User: How can a small helical binder satisfy a site that mixes an exposed tryptophan and a hydrophobic patch with charges of both signs? The target is a Panacea domain-containing protein from Selenomonas.

Target sequence: MKEKWKKISRRLTGSYDFKGKYTARDVANYIVKECSDHDISITNLQLQKILYYIQVHFLQKENRALFSDDIEAWQLGPVVRDVYDQYSTFGSMDLYEIEKPEVDLAEGERNVIMKIVKDKLKLRTWQLVEQTHEEGRAWARVYRDGLGNRHVIDKKELAEYGGSAKSAK

Starting minibinder: VRRSPGALIRRWFSRRQFEAVLEAARGGRLESVFENAPGMTEDMVDAFLELAFAFDDDELERAR

Predicted starting complex, target first:
Amino acid sequence: MKEKWKKISRRLTGSYDFKGKYTARDVANYIVKECSDHDISITNLQLQKILYYIQVHFLQKENRALFSDDIEAWQLGPVVRDVYDQYSTFGSMDLYEIEKPEVDLAEGERNVIMKIVKDKLKLRTWQLVEQTHEEGRAWARVYRDGLGNRHVIDKKELAEYGGSAKSAK
Amino acid sequence: VRRSPGALIRRWFSRRQFEAVLEAARGGRLESVFENAPGMTEDMVDAFLELAFAFDDDELERAR
């Protein structure tokens, strides 16, 4: 009874914590450092798409934003503007550590983050971009063929419509 | 010589290839590029997207 009512209430009221535990910059800097330390190639484009999937994961699985920063709907997919700008000097080149995170991420969060990173980097770049554009998902709903270009994809939108077709493996 | 990233993309990709990839990306149909733009390989599309992402949208639109 009580668990059933909590589930119904959560759907109706949206019992998410949207504050965000970290900045996206700290999460991104951690990812870039880990990739560099393990000889894993990652570009700014890949980093932005991966940040989107990380935020969606925590919103959908843990009912909380991992990072406070907004995700915007750009033509080539979701973008965190502050992180995009921080790594923009790399252009299309592989990223390397330029700044350490100001705070340490919790171990459980680091494990989830790096699992998502490694899984998404198995995709080709075009496949990763196409995944973020999936019709009926958060990006497509906001971008609307350019009408929503650079609009914020609200955290509620990410929680309800974020992600892509689930891996059937 | 070298100018903007947009000029680099246009130097390596024809206008038709440029427009085909961007339109497909916009619609979430990038796989269709391989059917609709003969000679486009997965590596070429990946390189295009990485280079195009380095521009802001206004620069990218002017390069069309």

Expert: It has to cover the nonpolar surface while giving nearby polar groups partners. On the binder's fourth helix, Glu42, Asp43 and Asp46 pair with target Arg124, while Phe53 sits among target Asn44, Leu45, Gln48, Leu76, Val79 and Tyr84. The third and fourth helices flank target Trp126. All structures and binding effects here are computed, not measured in a laboratory.

User: What does A54T do?

Expert: Computed binding goes up, and this variant becomes the parent, the design that further mutations build on. On the fourth helix, Thr54 keeps alanine's backbone hydrogen bond to target Tyr84 and its contact with Gly91, and also reaches Ser92. The larger side chain probably fits that target loop more closely.

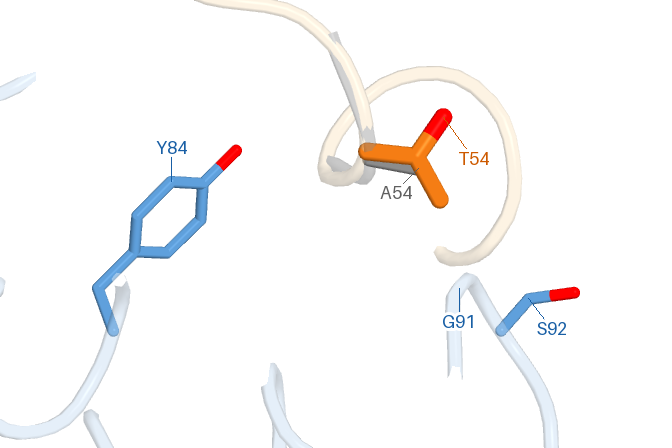
A54T is shown with target Tyr84, Gly91 and Ser92, with the old side chain gray, the new one orange and target residues blue. Dashes in these pictures mark polar contacts in a single prediction; the text follows the consensus of the predictions, so the two can differ.

User: What about L22V with A52S?

Expert: This variant is expected to be a weaker binder. Leu22, on the binder's second helix, grazes target Gln75 and Leu76, whereas valine grazes only Gln75. Binder Ser52 puts a hydroxyl near the nonpolar Leu76. Either mutation could be responsible.

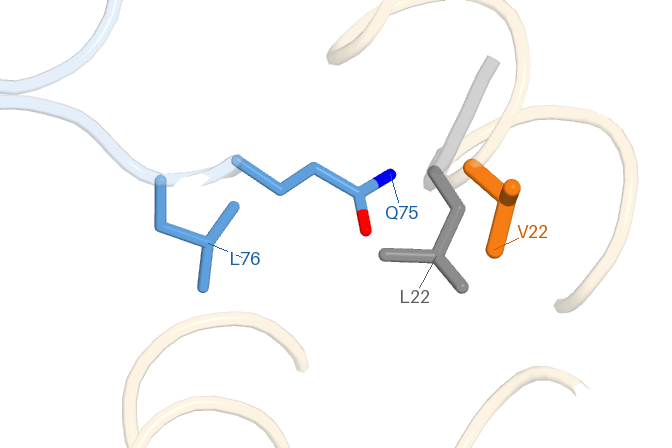
L22V is shown beside target Gln75 and Leu76.

User: And W12Q with E31A?

Expert: The pair is expected to make a stronger binder and is carried forward. Binder position 12, on the first helix, has no lasting target contact either way. On the third helix, Ala31 still rests against target Trp126. Removing an acid near target Glu130 may ease repulsion, though neither mutation is tested alone.

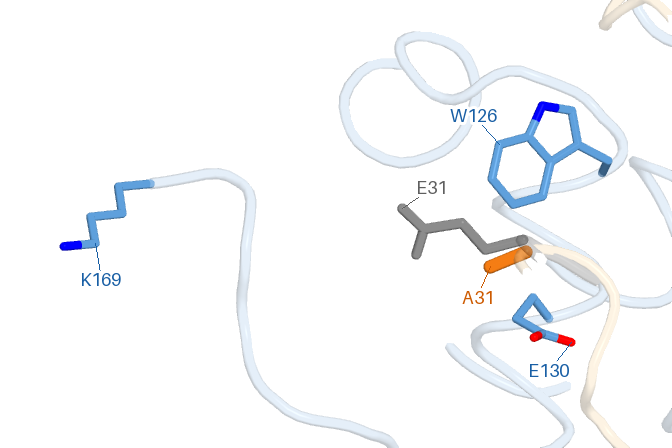
E31A is shown with target Trp126, Glu130 and Lys169.

User: How does E42D fare?

Expert: Computed binding goes down. Like glutamate, the shorter aspartate forms a salt bridge with target Arg124 and a hydrogen bond to Trp126, so local contacts do not explain the drop. Farther away, binder Asp57 loses hydrogen bonds to target Gln75, and binder Asp58 loses its salt bridge with target Arg150.

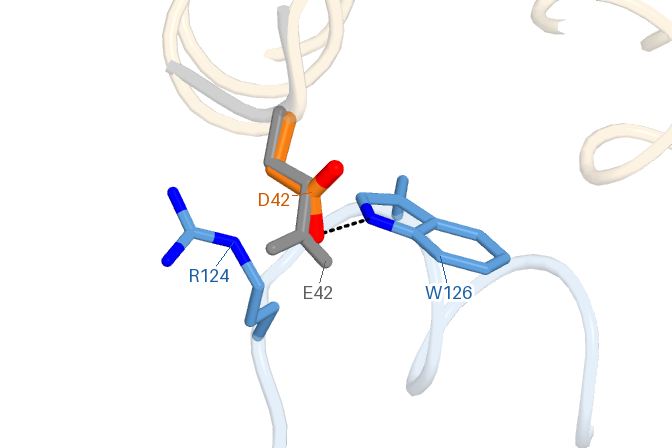
E42D is shown beside target Arg124 and Trp126.

User: What happens with D46S and D58R?

Expert: A weaker binder is expected. Ser46 keeps the hydrogen bond to the backbone of target Trp126 but gives up the salt bridge with Arg124. On the binder's fifth helix, Arg58 loses aspartate's pairing with target Arg150 and finds no steady partner. Either lost charge pair could contribute.

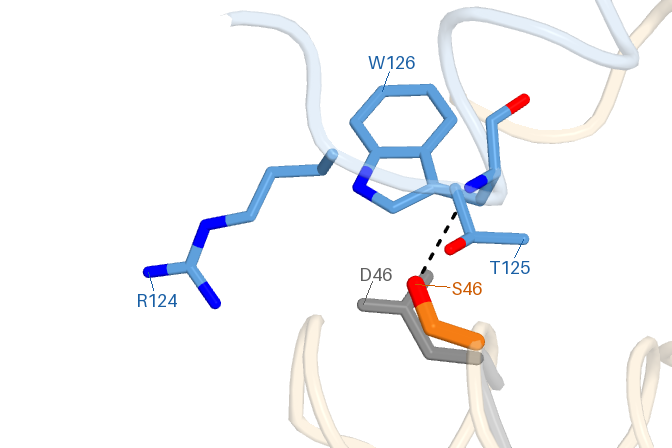
D46S is shown with target Arg124, Thr125 and Trp126.

User: And L49V together with F53V?

Expert: Computed binding goes down sharply. Binder residue 49 shifts from target Trp126 and Val129 to Leu45 and Leu76. Binder Val53 still touches Leu45 and Leu76 but loses the ring's packing against target Asn44, Gln48, Val79 and Tyr84. The valines probably underfill the hydrophobic center, and their branching also suits a helix less well.

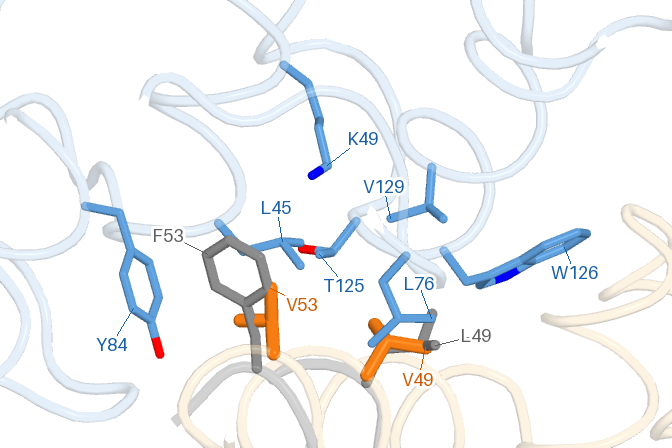
F53V and L49V are shown among target Leu45, Lys49, Leu76, Tyr84, Thr125, Trp126 and Val129.

User: What do D43E and E50I do?

Expert: They are expected to give a weaker binder. Glu43 only brushes target Arg124, where aspartate makes a salt bridge. Ile50, also on the fourth helix, keeps contact with target Thr125 and gains Ser92, but leaves Leu45 and cannot replace glutamate's hydrogen bond to target Thr43.

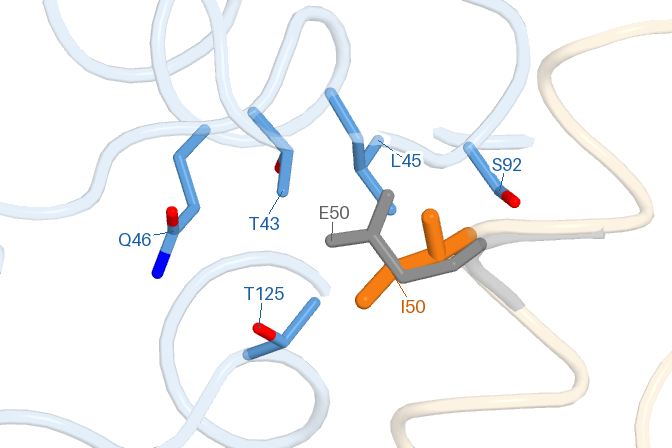
E50I is shown with target Thr43, Leu45, Gln46, Ser92 and Thr125.

User: What if D46S comes with T54I?

Expert: That variant is expected to be a much weaker binder. Ser46 again loses target Arg124. Ile54 touches target Gly91 and Ser92 as threonine does, and its backbone bonds to Tyr84. A bulkier side chain without a hydroxyl may suit that loop poorly, but the contacts leave the size of the drop unexplained.

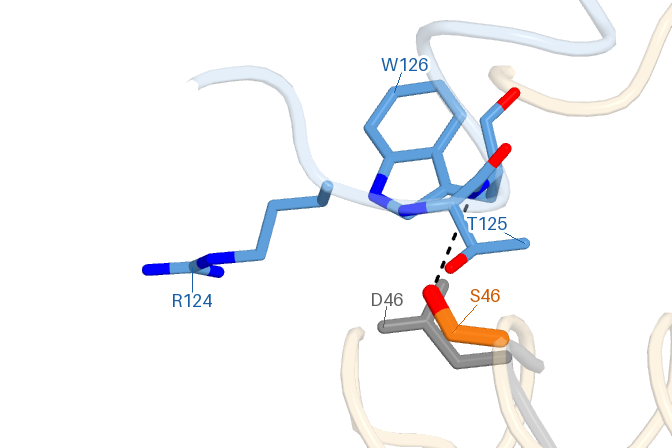
D46S is shown against target Arg124, Thr125 and Trp126.

User: How about I9L with D58E?

Expert: Computed binding is about the same, so the parent stays. Binder position 9 has no steady target contact before or after. Glu58 still lies against target Arg150 but without the salt bridge, suggesting that this pairing is dispensable.

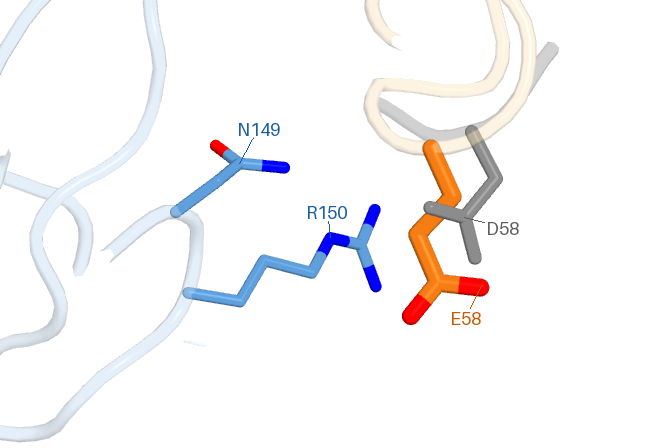
D58E is shown beside target Asn149 and Arg150.

User: And D46P?

Expert: Computed binding goes down steeply, and no reliable bound arrangement emerges, so the new contacts are unknown. Proline removes the carboxylate that pairs with target Arg124. It also lacks a backbone amide hydrogen and may distort the binder's fourth helix.

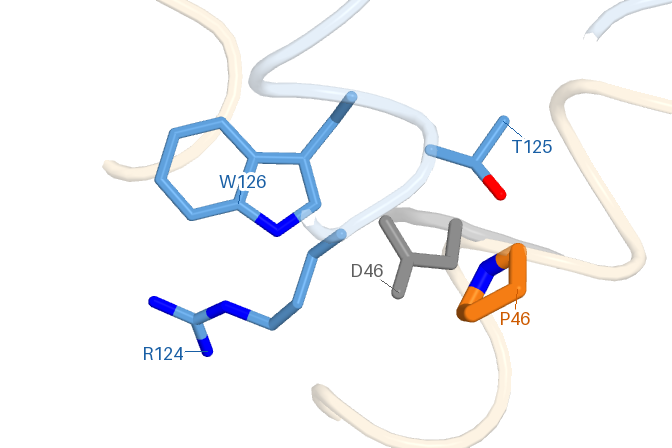
D46P is shown with target Arg124, Thr125 and Trp126.

User: What comes of E42Y with F53S?

Expert: A far weaker binder is expected. Tyr42 still lies against target Arg124 and Trp126 but loses the salt bridge and hydrogen bond. Ser53 keeps the backbone bond to target Tyr84, yet its packing shrinks to Leu45 alone. Both variants that remove binder Phe53 suffer badly, which points to the ring, although each carries another mutation.

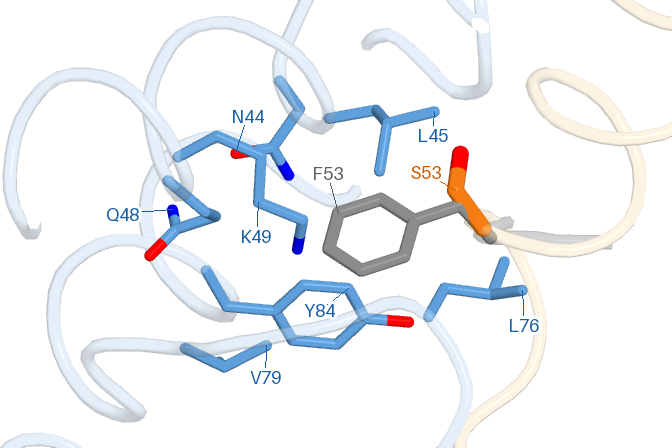
F53S is shown among target Asn44, Leu45, Gln48, Lys49, Leu76, Val79 and Tyr84.

User: What does D43E do alone?

Expert: It leaves computed binding essentially unchanged and is not kept. Here Glu43 holds the salt bridge with target Arg124, while binder Glu42 loses its own. This makes E50I the likelier cause of the drop when it accompanies D43E.

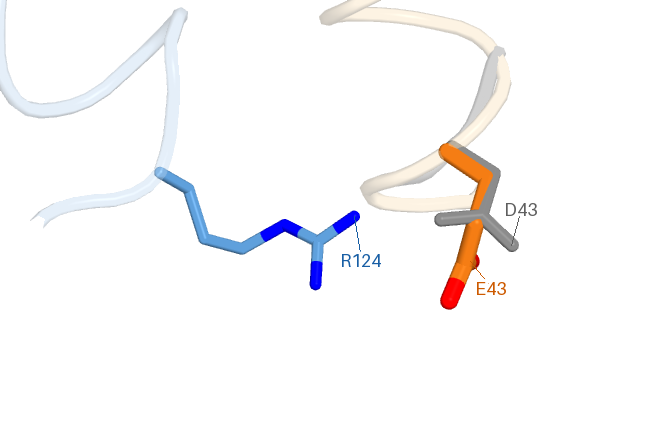
D43E is shown beside target Arg124.

User: And F34L?

Expert: Computed binding holds about level, and the parent keeps Phe34. Either side chain reaches from the third helix to target Trp126, so nonpolar contact seems sufficient here without an aromatic ring.

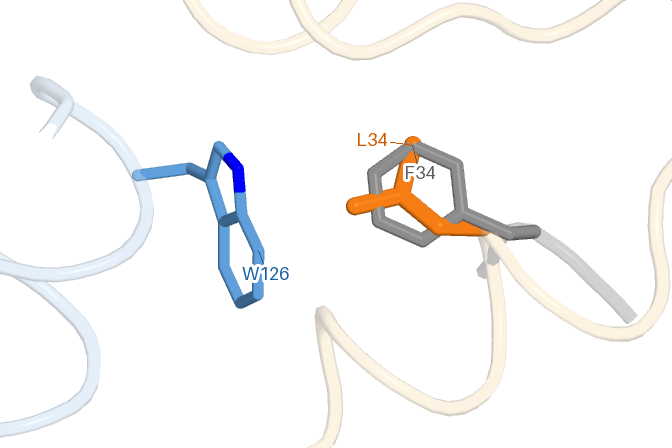
F34L is shown against target Trp126.

User: What about E42D combined with F55L?

Expert: Computed binding goes up, making this the new parent. Asp42 keeps the salt bridge to target Arg124 and the hydrogen bond to Trp126, though it stops packing against the tryptophan. In a binder loop, Leu55 loses phenylalanine's backbone bond to target Tyr84 and only skims Tyr84 and Arg150. Elsewhere, binder Arg26 trades target Gln75 for a salt bridge with Asp145. Since E42D alone lowers computed binding, F55L appears to help, by itself or in combination, though its own contacts do not show how.

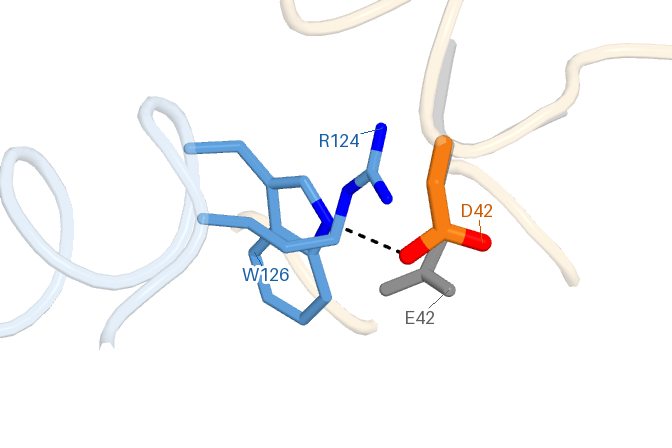
E42D is shown with target Arg124 and Trp126.

User: How does L22Y fare?

Expert: It is expected to be a weaker binder. Tyrosine presses against target Gln75, which leucine only grazes, but binder Arg26 stops packing against target Asp145, and binder Thr54 loses its backbone bond to target Tyr84. Together with the valine variant, this suggests that leucine's size suits the position.

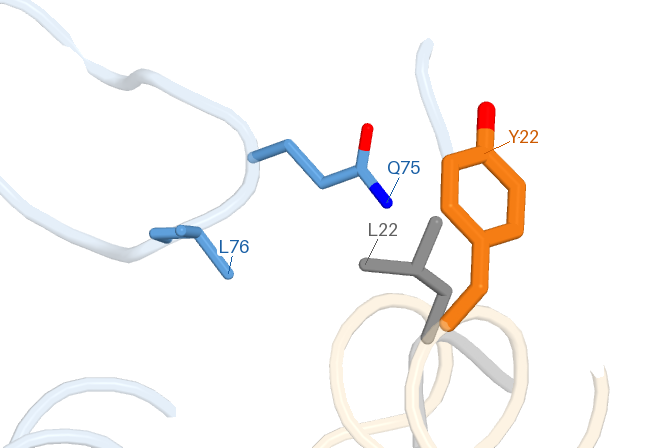
L22Y is shown beside target Gln75 and Leu76.

User: And E19S with L51D?

Expert: Computed binding goes down. Binder position 19 makes no lasting target contact in either form. Asp51 gains a hydrogen bond to target Ser92, which leucine hardly reaches, while binder Leu49 loses contact with target Leu76. Both new residues favor helices less than those they replace, which may outweigh the added bond.

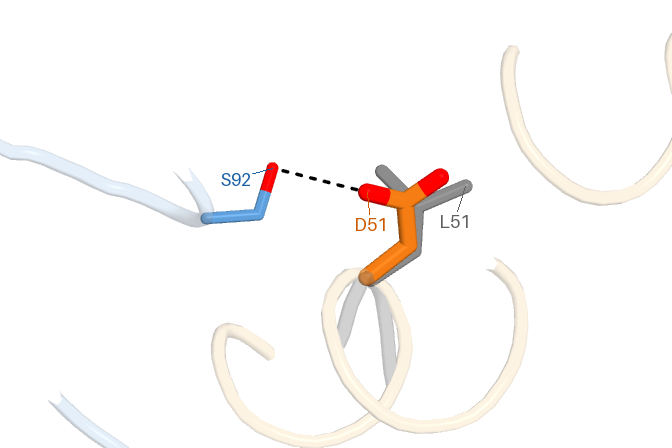
L51D is shown beside target Ser92.

User: Which design comes out best overall?

Expert: The one carrying W12Q, E31A, E42D, A54T and F55L. It is expected to be a much stronger binder than the start, and its interface is predicted with confidence.

Its sequence: VRRSPGALIRRQFSRRQFEAVLEAARGGRLASVFENAPGMTDDMVDAFLELAFTLDDDELERAR

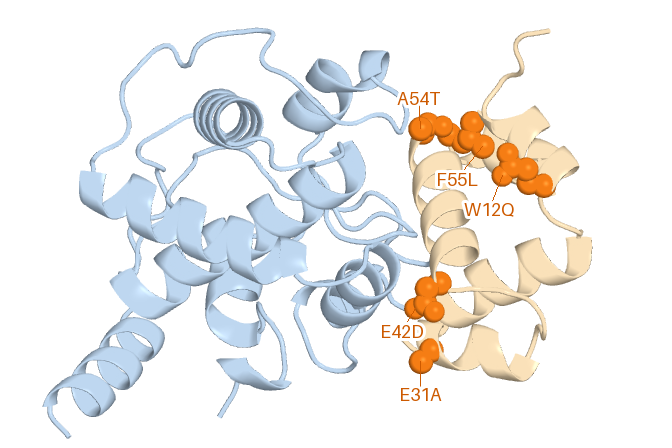
The final complex is shown with the target pale blue, the binder pale orange and side chains that differ from the start as orange spheres.

User: What does this target want from a binder?

Expert: The predictions favor a well-filled hydrophobic center. That means a large aromatic at binder position 53 against target Leu45, Leu76, Val79 and Tyr84, and leucine at binder position 49. Nonpolar binder residues at 30, 31, 34 and 45 surround target Trp126, with phenylalanine or leucine serving at 34.

Around that center, they favor binder acids at 42, 43 and 46 facing target Arg124, glutamate at 50 bonding to target Thr43, and threonine at 54 against target Gly91 and Ser92. Either acid works at 43, while aspartate at 42 is favored only alongside leucine at 55.

They argue against shrinking binder residues 49 and 53 together, putting serine or proline at 46, making 50 nonpolar, or swapping Leu22 for valine or tyrosine, although several of those warnings rest on paired mutations.